# Shaping a minibinder against a bacterial carboxylesterase

A tryptophan, with its broad two-ring side chain, sits on a helix at the binding site of this carboxylesterase from Bacillales. Around it lie other hydrophobic residues and patches of charge, and facing them is a helical minibinder of 66 residues. Every structure and outcome here is a computer prediction, with nothing measured in the laboratory.

Target sequence: MKLVPPQSFTYRGGARAALLLHGYTGNTLHVRKLGRFLNDRGYTCHGPLYKGHGSTPEELLHTKPSEWWKSAVDGYEYLEQEGYEEIAVVGVSLGGVFSLRLGTLFPAKAIVSMCAPIREKDNEDILRRVLEYARWFKSIEGKEEPQIEQELTQLAEEPLHSLDQLRKLIASTASQVKRISAPTMIMQGELDEELYLESARIIYEDLTMPLKELKWYDQSGHILTMDKQHDLVFEDVYRFLEDLEWDAASSSGE

Starting binder: MLSDDEAREIFAELYALYKGGNYEGIRKMLKKSKKKLIKALIFARKVNKDDDDVSEIFAIIAYLYQ

That tryptophan is the target's Trp136, with Ile140 a turn along the same helix. The binder's third and fourth helices cover this pair. The fourth also reaches the target's Arg32 and Arg36 and a loop containing His222, Ile223, Met226 and Asp227, which the second helix touches too.

## Tyr63 to Phe

What happens if the binder's Tyr63, in its fourth helix, becomes Phe? The variant is predicted to bind more weakly. The tyrosine hydrogen-bonds to the target's Asp227 and to the backbone of His222 and Ile223. Phenylalanine keeps the ring but lacks the hydroxyl, and the variant cannot be placed reliably on the target. That hydroxyl probably helps anchor the binder.

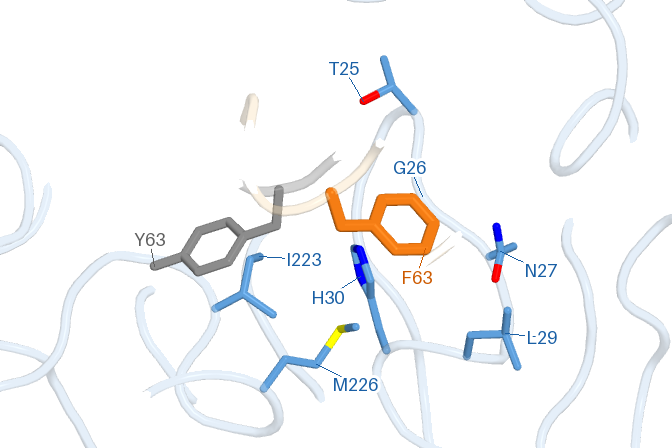
Tyr63 to Phe near the target's Leu29, His30, Ile223 and Met226, with the old side chain gray, the new one orange and target residues blue. These views use one predicted model apiece and draw its polar contacts as dashes; the text counts only contacts that most of the models share.

## Ile38 to Phe

How does the third helix take an edit of Ile38 to Phe? Predicted binding is about the same. Isoleucine rests against the target's Ser139 and Ile140, whereas the ring meets Trp136 and Ser139. One hydrophobic contact seems to replace another, and Ile38 stays.

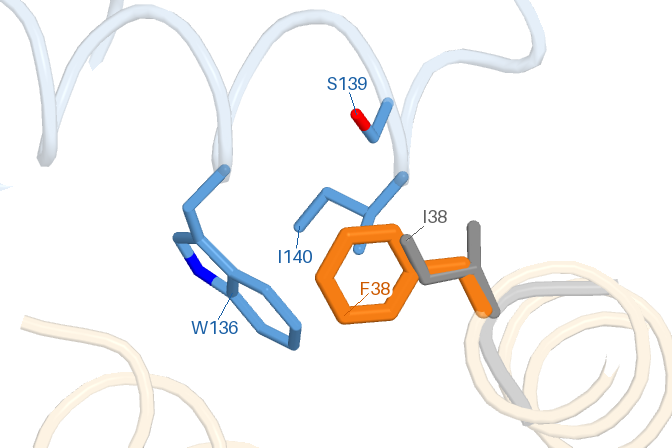
Ile38 to Phe beside the target's Trp136, Ser139 and Ile140.

## Ala62 to Gly

And Ala62 to Gly, in the fourth helix? This variant is predicted to bind more tightly and becomes the best design so far. Alanine presses against the target's Trp136, while glycine only grazes it, and the binder's Ser55 now reaches the target's Leu29. Glycine usually destabilizes a helix, but losing the methyl may let this one settle closer.

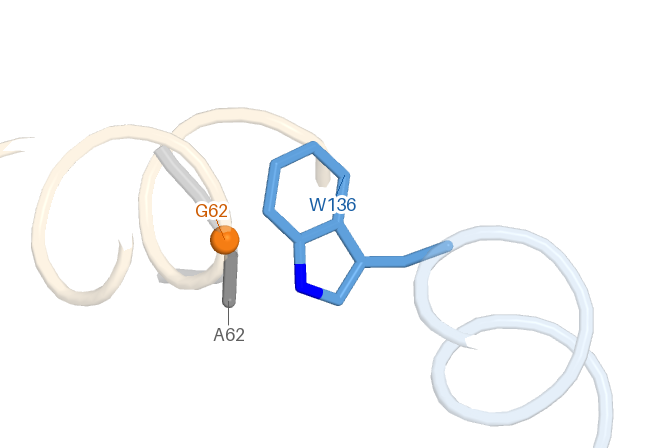
Ala62 to Gly beside the target's Trp136.

## Ile60 to Val

What comes of changing Ile60 to Val, on the same helix? The binder is predicted to bind better, and the edit is kept. The shorter side chain gives up most of its contact with the target's Met226. Meanwhile the binder's Tyr23 leaves His230 and hydrogen-bonds to the Met226 backbone, so the benefit may come from this rearrangement nearby.

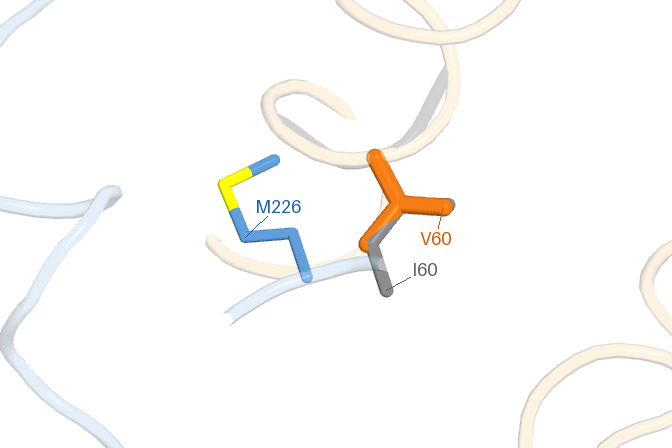
Ile60 to Val beside the target's Met226.

## Phe58 to Ile

Suppose the fourth helix's Phe58 becomes Ile: what then? Tighter binding is predicted, and Ile58 is carried forward. The ring lies against the target's Ile140, whereas isoleucine only brushes Ile140 and Trp136. The binder's Ile38 gains contact with both, which suggests that removing the ring lets a neighbor fit better.

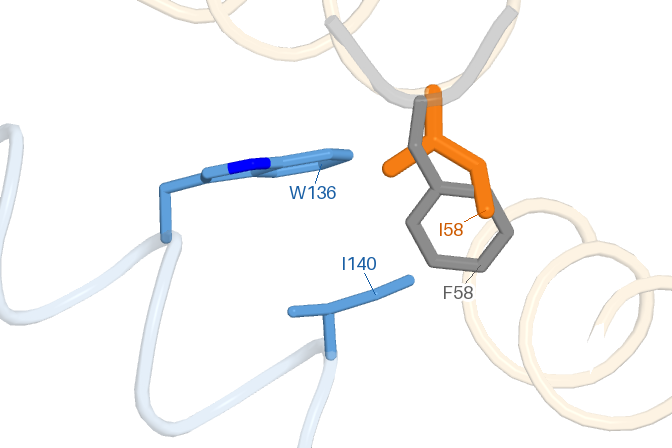
Phe58 to Ile beside the target's Trp136 and Ile140.

## Arg45 to Gln

Does Arg45 to Gln, in the third helix, make a difference? Predicted binding hardly moves, so the edit is set aside. Arginine leans on the target's Leu3 without forming a salt bridge, so its charge may matter little. Glutamine skims Met1, Leu3 and Ile140, while the binder's Lys46 picks up Met1.

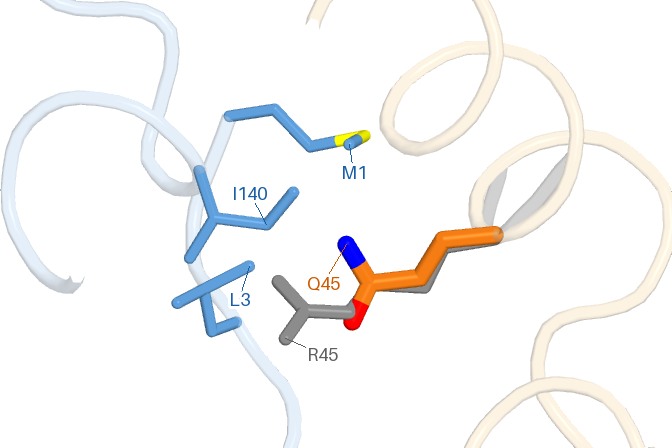
Arg45 to Gln near the target's Met1, Leu3 and Ile140.

## Ile38 to Tyr

What about Ile38 to Tyr? The variant is predicted to bind far worse and is dropped. By now Ile38 touches the target's Trp136, Ser139 and Ile140, and tyrosine loses Ile140. Phenylalanine lost it too without harm, so the contacts alone do not explain the fall. The hydroxyl may be buried without a partner, or the intervening edits may have left less room for a ring.

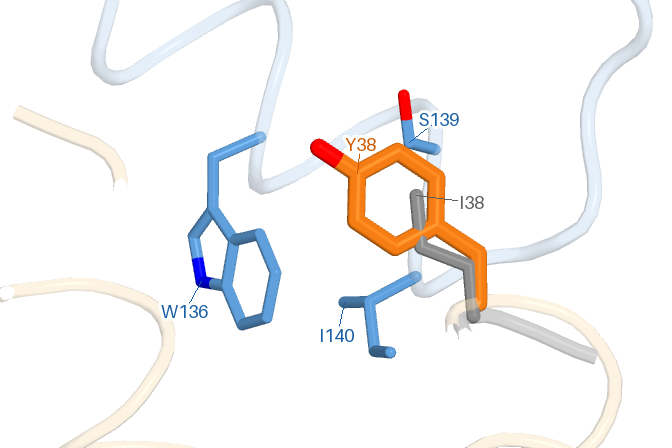
Ile38 to Tyr beside the target's Trp136, Ser139 and Ile140.

## Glu24 to Asp

In the second helix, what does Glu24 to Asp do? It leaves predicted binding essentially unchanged, and Glu24 remains. Glutamate has no lasting target contact, while aspartate forms a salt bridge with the target's Lys228. Such pairs often gain little when water competes for both charges, and here the binder's Ile38 also cedes its Ile140 contact to Arg45.

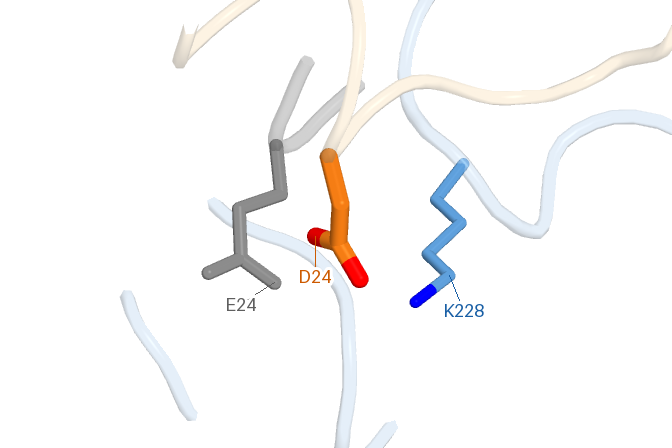
Glu24 to Asp beside the target's Lys228.

## Gly62 to Lys

Back in the fourth helix, how does Gly62 to Lys fare? Much weaker binding is predicted, so glycine stays. Lysine lies along the target's Tyr133 and Trp136 and hydrogen-bonds to the Thr25 backbone, but the binder's Ile38 loses Trp136 and Ile140. With glycine ahead of both alanine and lysine, the likely reading is that this position has very little room.

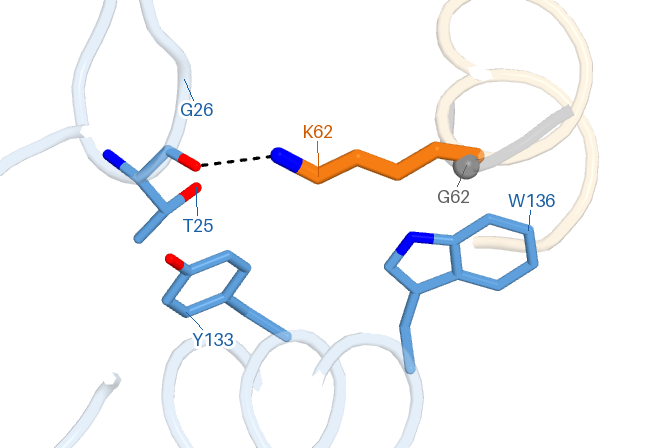
Gly62 to Lys among the target's Thr25, Gly26, Tyr133 and Trp136.

## Tyr23 to Asn, Asp52 to Asn and Tyr65 to Trp

What if Tyr23 becomes Asn, Asp52 becomes Asn and Tyr65 becomes Trp? Together they are predicted to bind far worse, and none is kept. Asn23 hydrogen-bonds to the target's Asp227 but gives up Met226 and Lys228. Neutral Asn52 cannot keep the salt bridges to Arg32 and Arg36. Trp65 retains Arg135 and Trp136 and adds hydrogen bonds to Glu132. The lost charge pairing is a plausible cause, though no edit can be singled out.

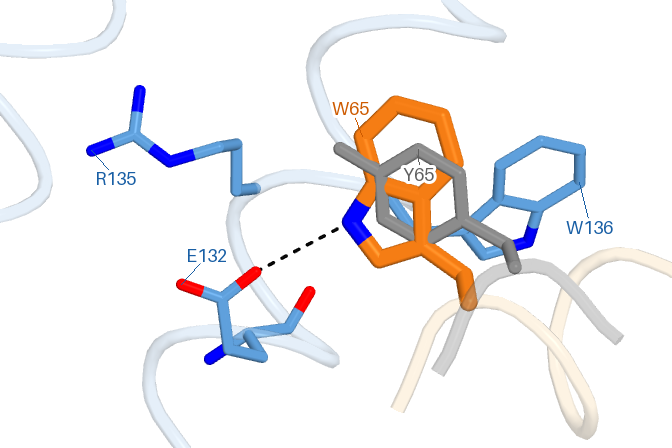
Tyr65 to Trp beside the target's Glu132, Arg135 and Trp136.

## Glu24 to Asp, Arg45 to Gln and Ile61 to Ala

Now combine Glu24 to Asp, Arg45 to Gln and, in the fourth helix, Ile61 to Ala: what follows? The variant is predicted to bind more tightly and takes over as the best design so far. Asp24 again pairs with the target's Lys228, and Gln45 trades firm contact with Leu3 for light touches around it. Ala61 still meets Trp136, now joined by the binder's Leu30. The first two edits were neutral separately, which points toward Ala61, but it is never tested alone and the combination may matter.

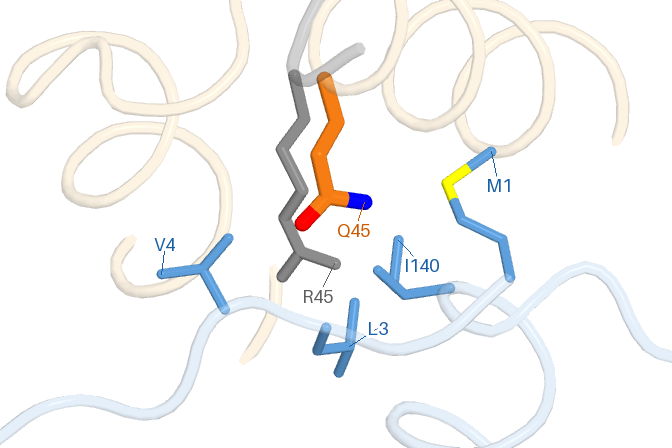
Arg45 to Gln near the target's Met1, Leu3, Val4 and Ile140.

## Tyr65 to Ser

At the end of the fourth helix, what is the effect of Tyr65 to Ser? Predicted binding improves, and serine is retained. Both residues touch the target's Trp136, but with the ring gone the binder's Lys34 reaches it too, Gln66 meets Glu132 and Tyr23 returns to His230. Less bulk beside Trp136 seems to allow a closer fit.

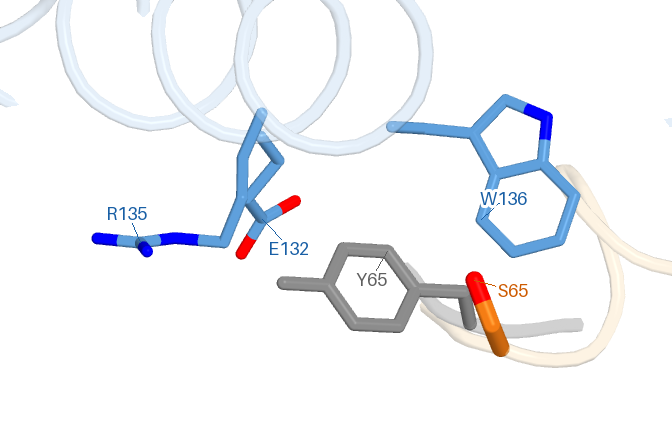
Tyr65 to Ser near the target's Glu132, Arg135 and Trp136.

## Ser55 to Ala

Does Ser55 to Ala, earlier in that helix, change anything? The variant is predicted to bind about as well, and Ser55 stays. Either small side chain touches the target's Leu29, so the hydroxyl appears dispensable. Contacts from the binder's Ser65 and Gln66 lapse without evident cost.

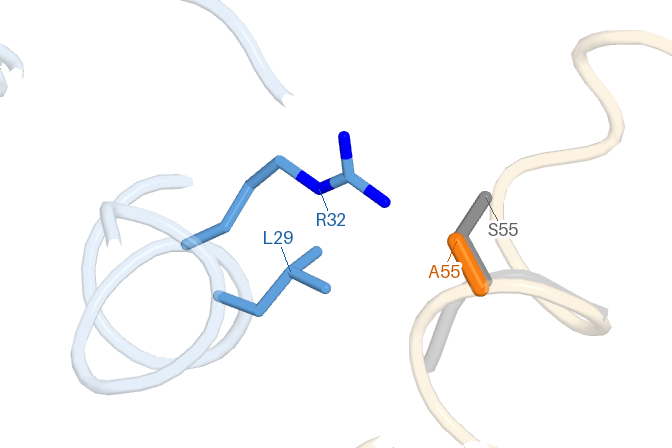
Ser55 to Ala near the target's Leu29 and Arg32.

## Glu56 to Arg, Tyr63 to Leu and Gln66 to Met

How do Glu56 to Arg, Tyr63 to Leu and Gln66 to Met act together? The binder is predicted to bind much more weakly, and all are discarded. Arg56 replaces a salt bridge to the target's Arg32 with a like charge close by. Leu63 loses the hydrogen bonds to His222, Ile223 and Asp227 and meets Gly26, Leu29 and His30 as the binder shifts position. Met66 keeps Glu132 and adds Tyr133. Repulsion and the missing anchor could both contribute, but their shares are unknown.

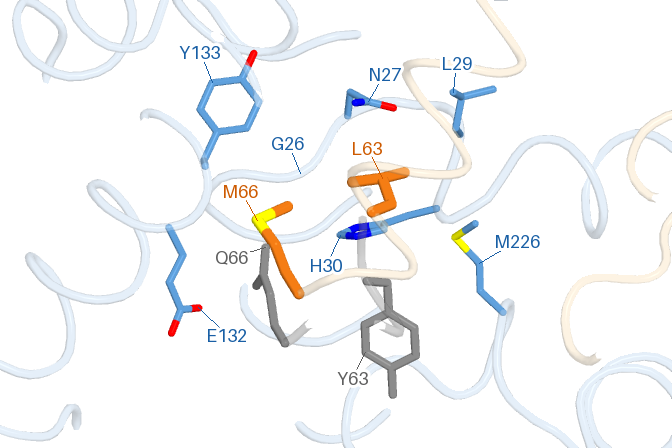
Tyr63 to Leu and Gln66 to Met near the target's Leu29, His30, Glu132, Tyr133 and Met226.

## Tyr15 to Leu, Leu37 to Ile, Ile42 to Val and Val60 to Leu

What do we get from Tyr15 to Leu, Leu37 to Ile, Ile42 to Val and Val60 to Leu? This variant is predicted to bind better, and all four edits are kept. Positions 15 and 37, in the first and third helices, have no persistent target contact before or after. Val42 holds the target's Ile140 and exchanges Met1 for Gly142, while Leu60, like valine, lies against Met226. New hydrogen bonds join the binder's Tyr23 to Lys33 and its Gln45 to the Ile140 backbone. These may help, but the credit belongs to the group.

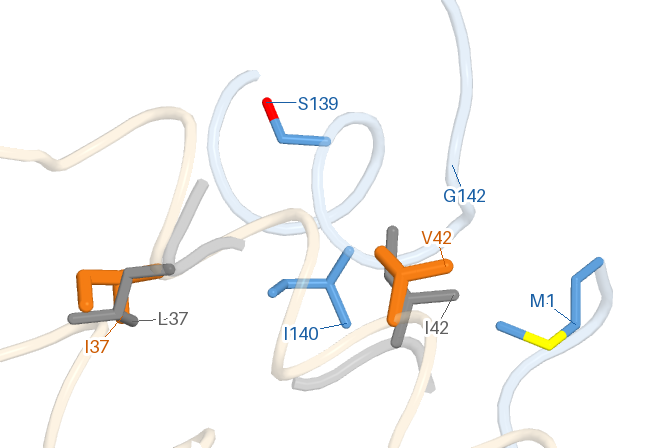
Ile42 to Val and Leu37 to Ile, shown with the target's Met1, Ser139, Ile140 and Gly142.

## Lys35 to Arg

What does Lys35 to Arg bring to the third helix? There is no real change in predicted binding, and Lys35 remains. Lysine makes no regular contact, and arginine only just reaches the target's Glu145, probably too loosely for the opposite charges to matter.

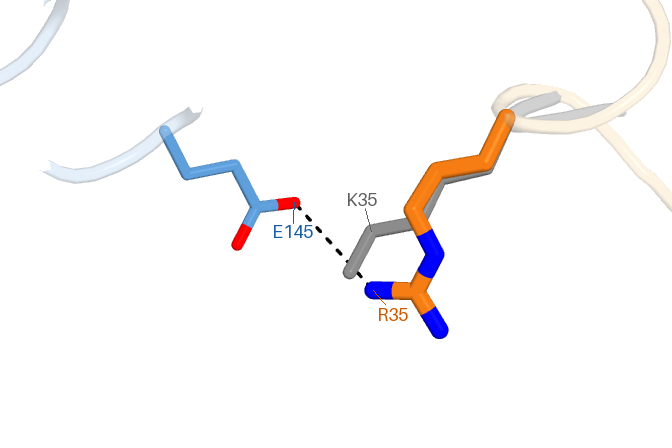
Lys35 to Arg near the target's Glu145.

## What this target wants from a binder

The best design overall is the variant that introduces Leu15, Ile37, Val42 and Leu60, and it also carries Asp24, Gln45, Ile58, Ala61, Gly62 and Ser65. It is predicted to bind far more tightly than the starting binder, with a confidently modelled interface.

Final binder: MLSDDEAREIFAELLALYKGGNYDGIRKMLKKSKKKIIKALVFAQKVNKDDDDVSEIIALAGYLSQ

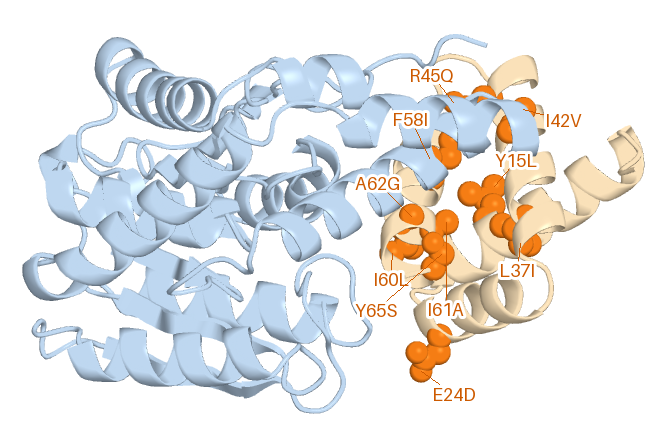
The final complex, with the target pale blue, the binder pale orange and side chains that differ from the start as orange spheres.

The predictions favor tyrosine at binder position 63, with its hydroxyl bonded to the target's loop at His222, Ile223 and Asp227. The binder's Tyr23, Arg27 and Leu60 flank this anchor. The favored designs also keep acids at 52 and 56, facing the target's Arg32 and Arg36, although these were only edited in groups.

Around the target's Trp136 and Ile140, the predictions favor compact side chains on the binder: glycine at 62, serine at 65, isoleucine at 58 and, less certainly, alanine at 61. Aliphatic residues at 38, 41 and 42 complete that surface.

They disfavor losing the hydroxyl at 63, a long charged side chain at 62, tyrosine at 38 and probably a positive charge facing Arg32. An added contact is not enough in itself, since several weaker variants gain hydrogen bonds, while several stronger ones simply lose bulk.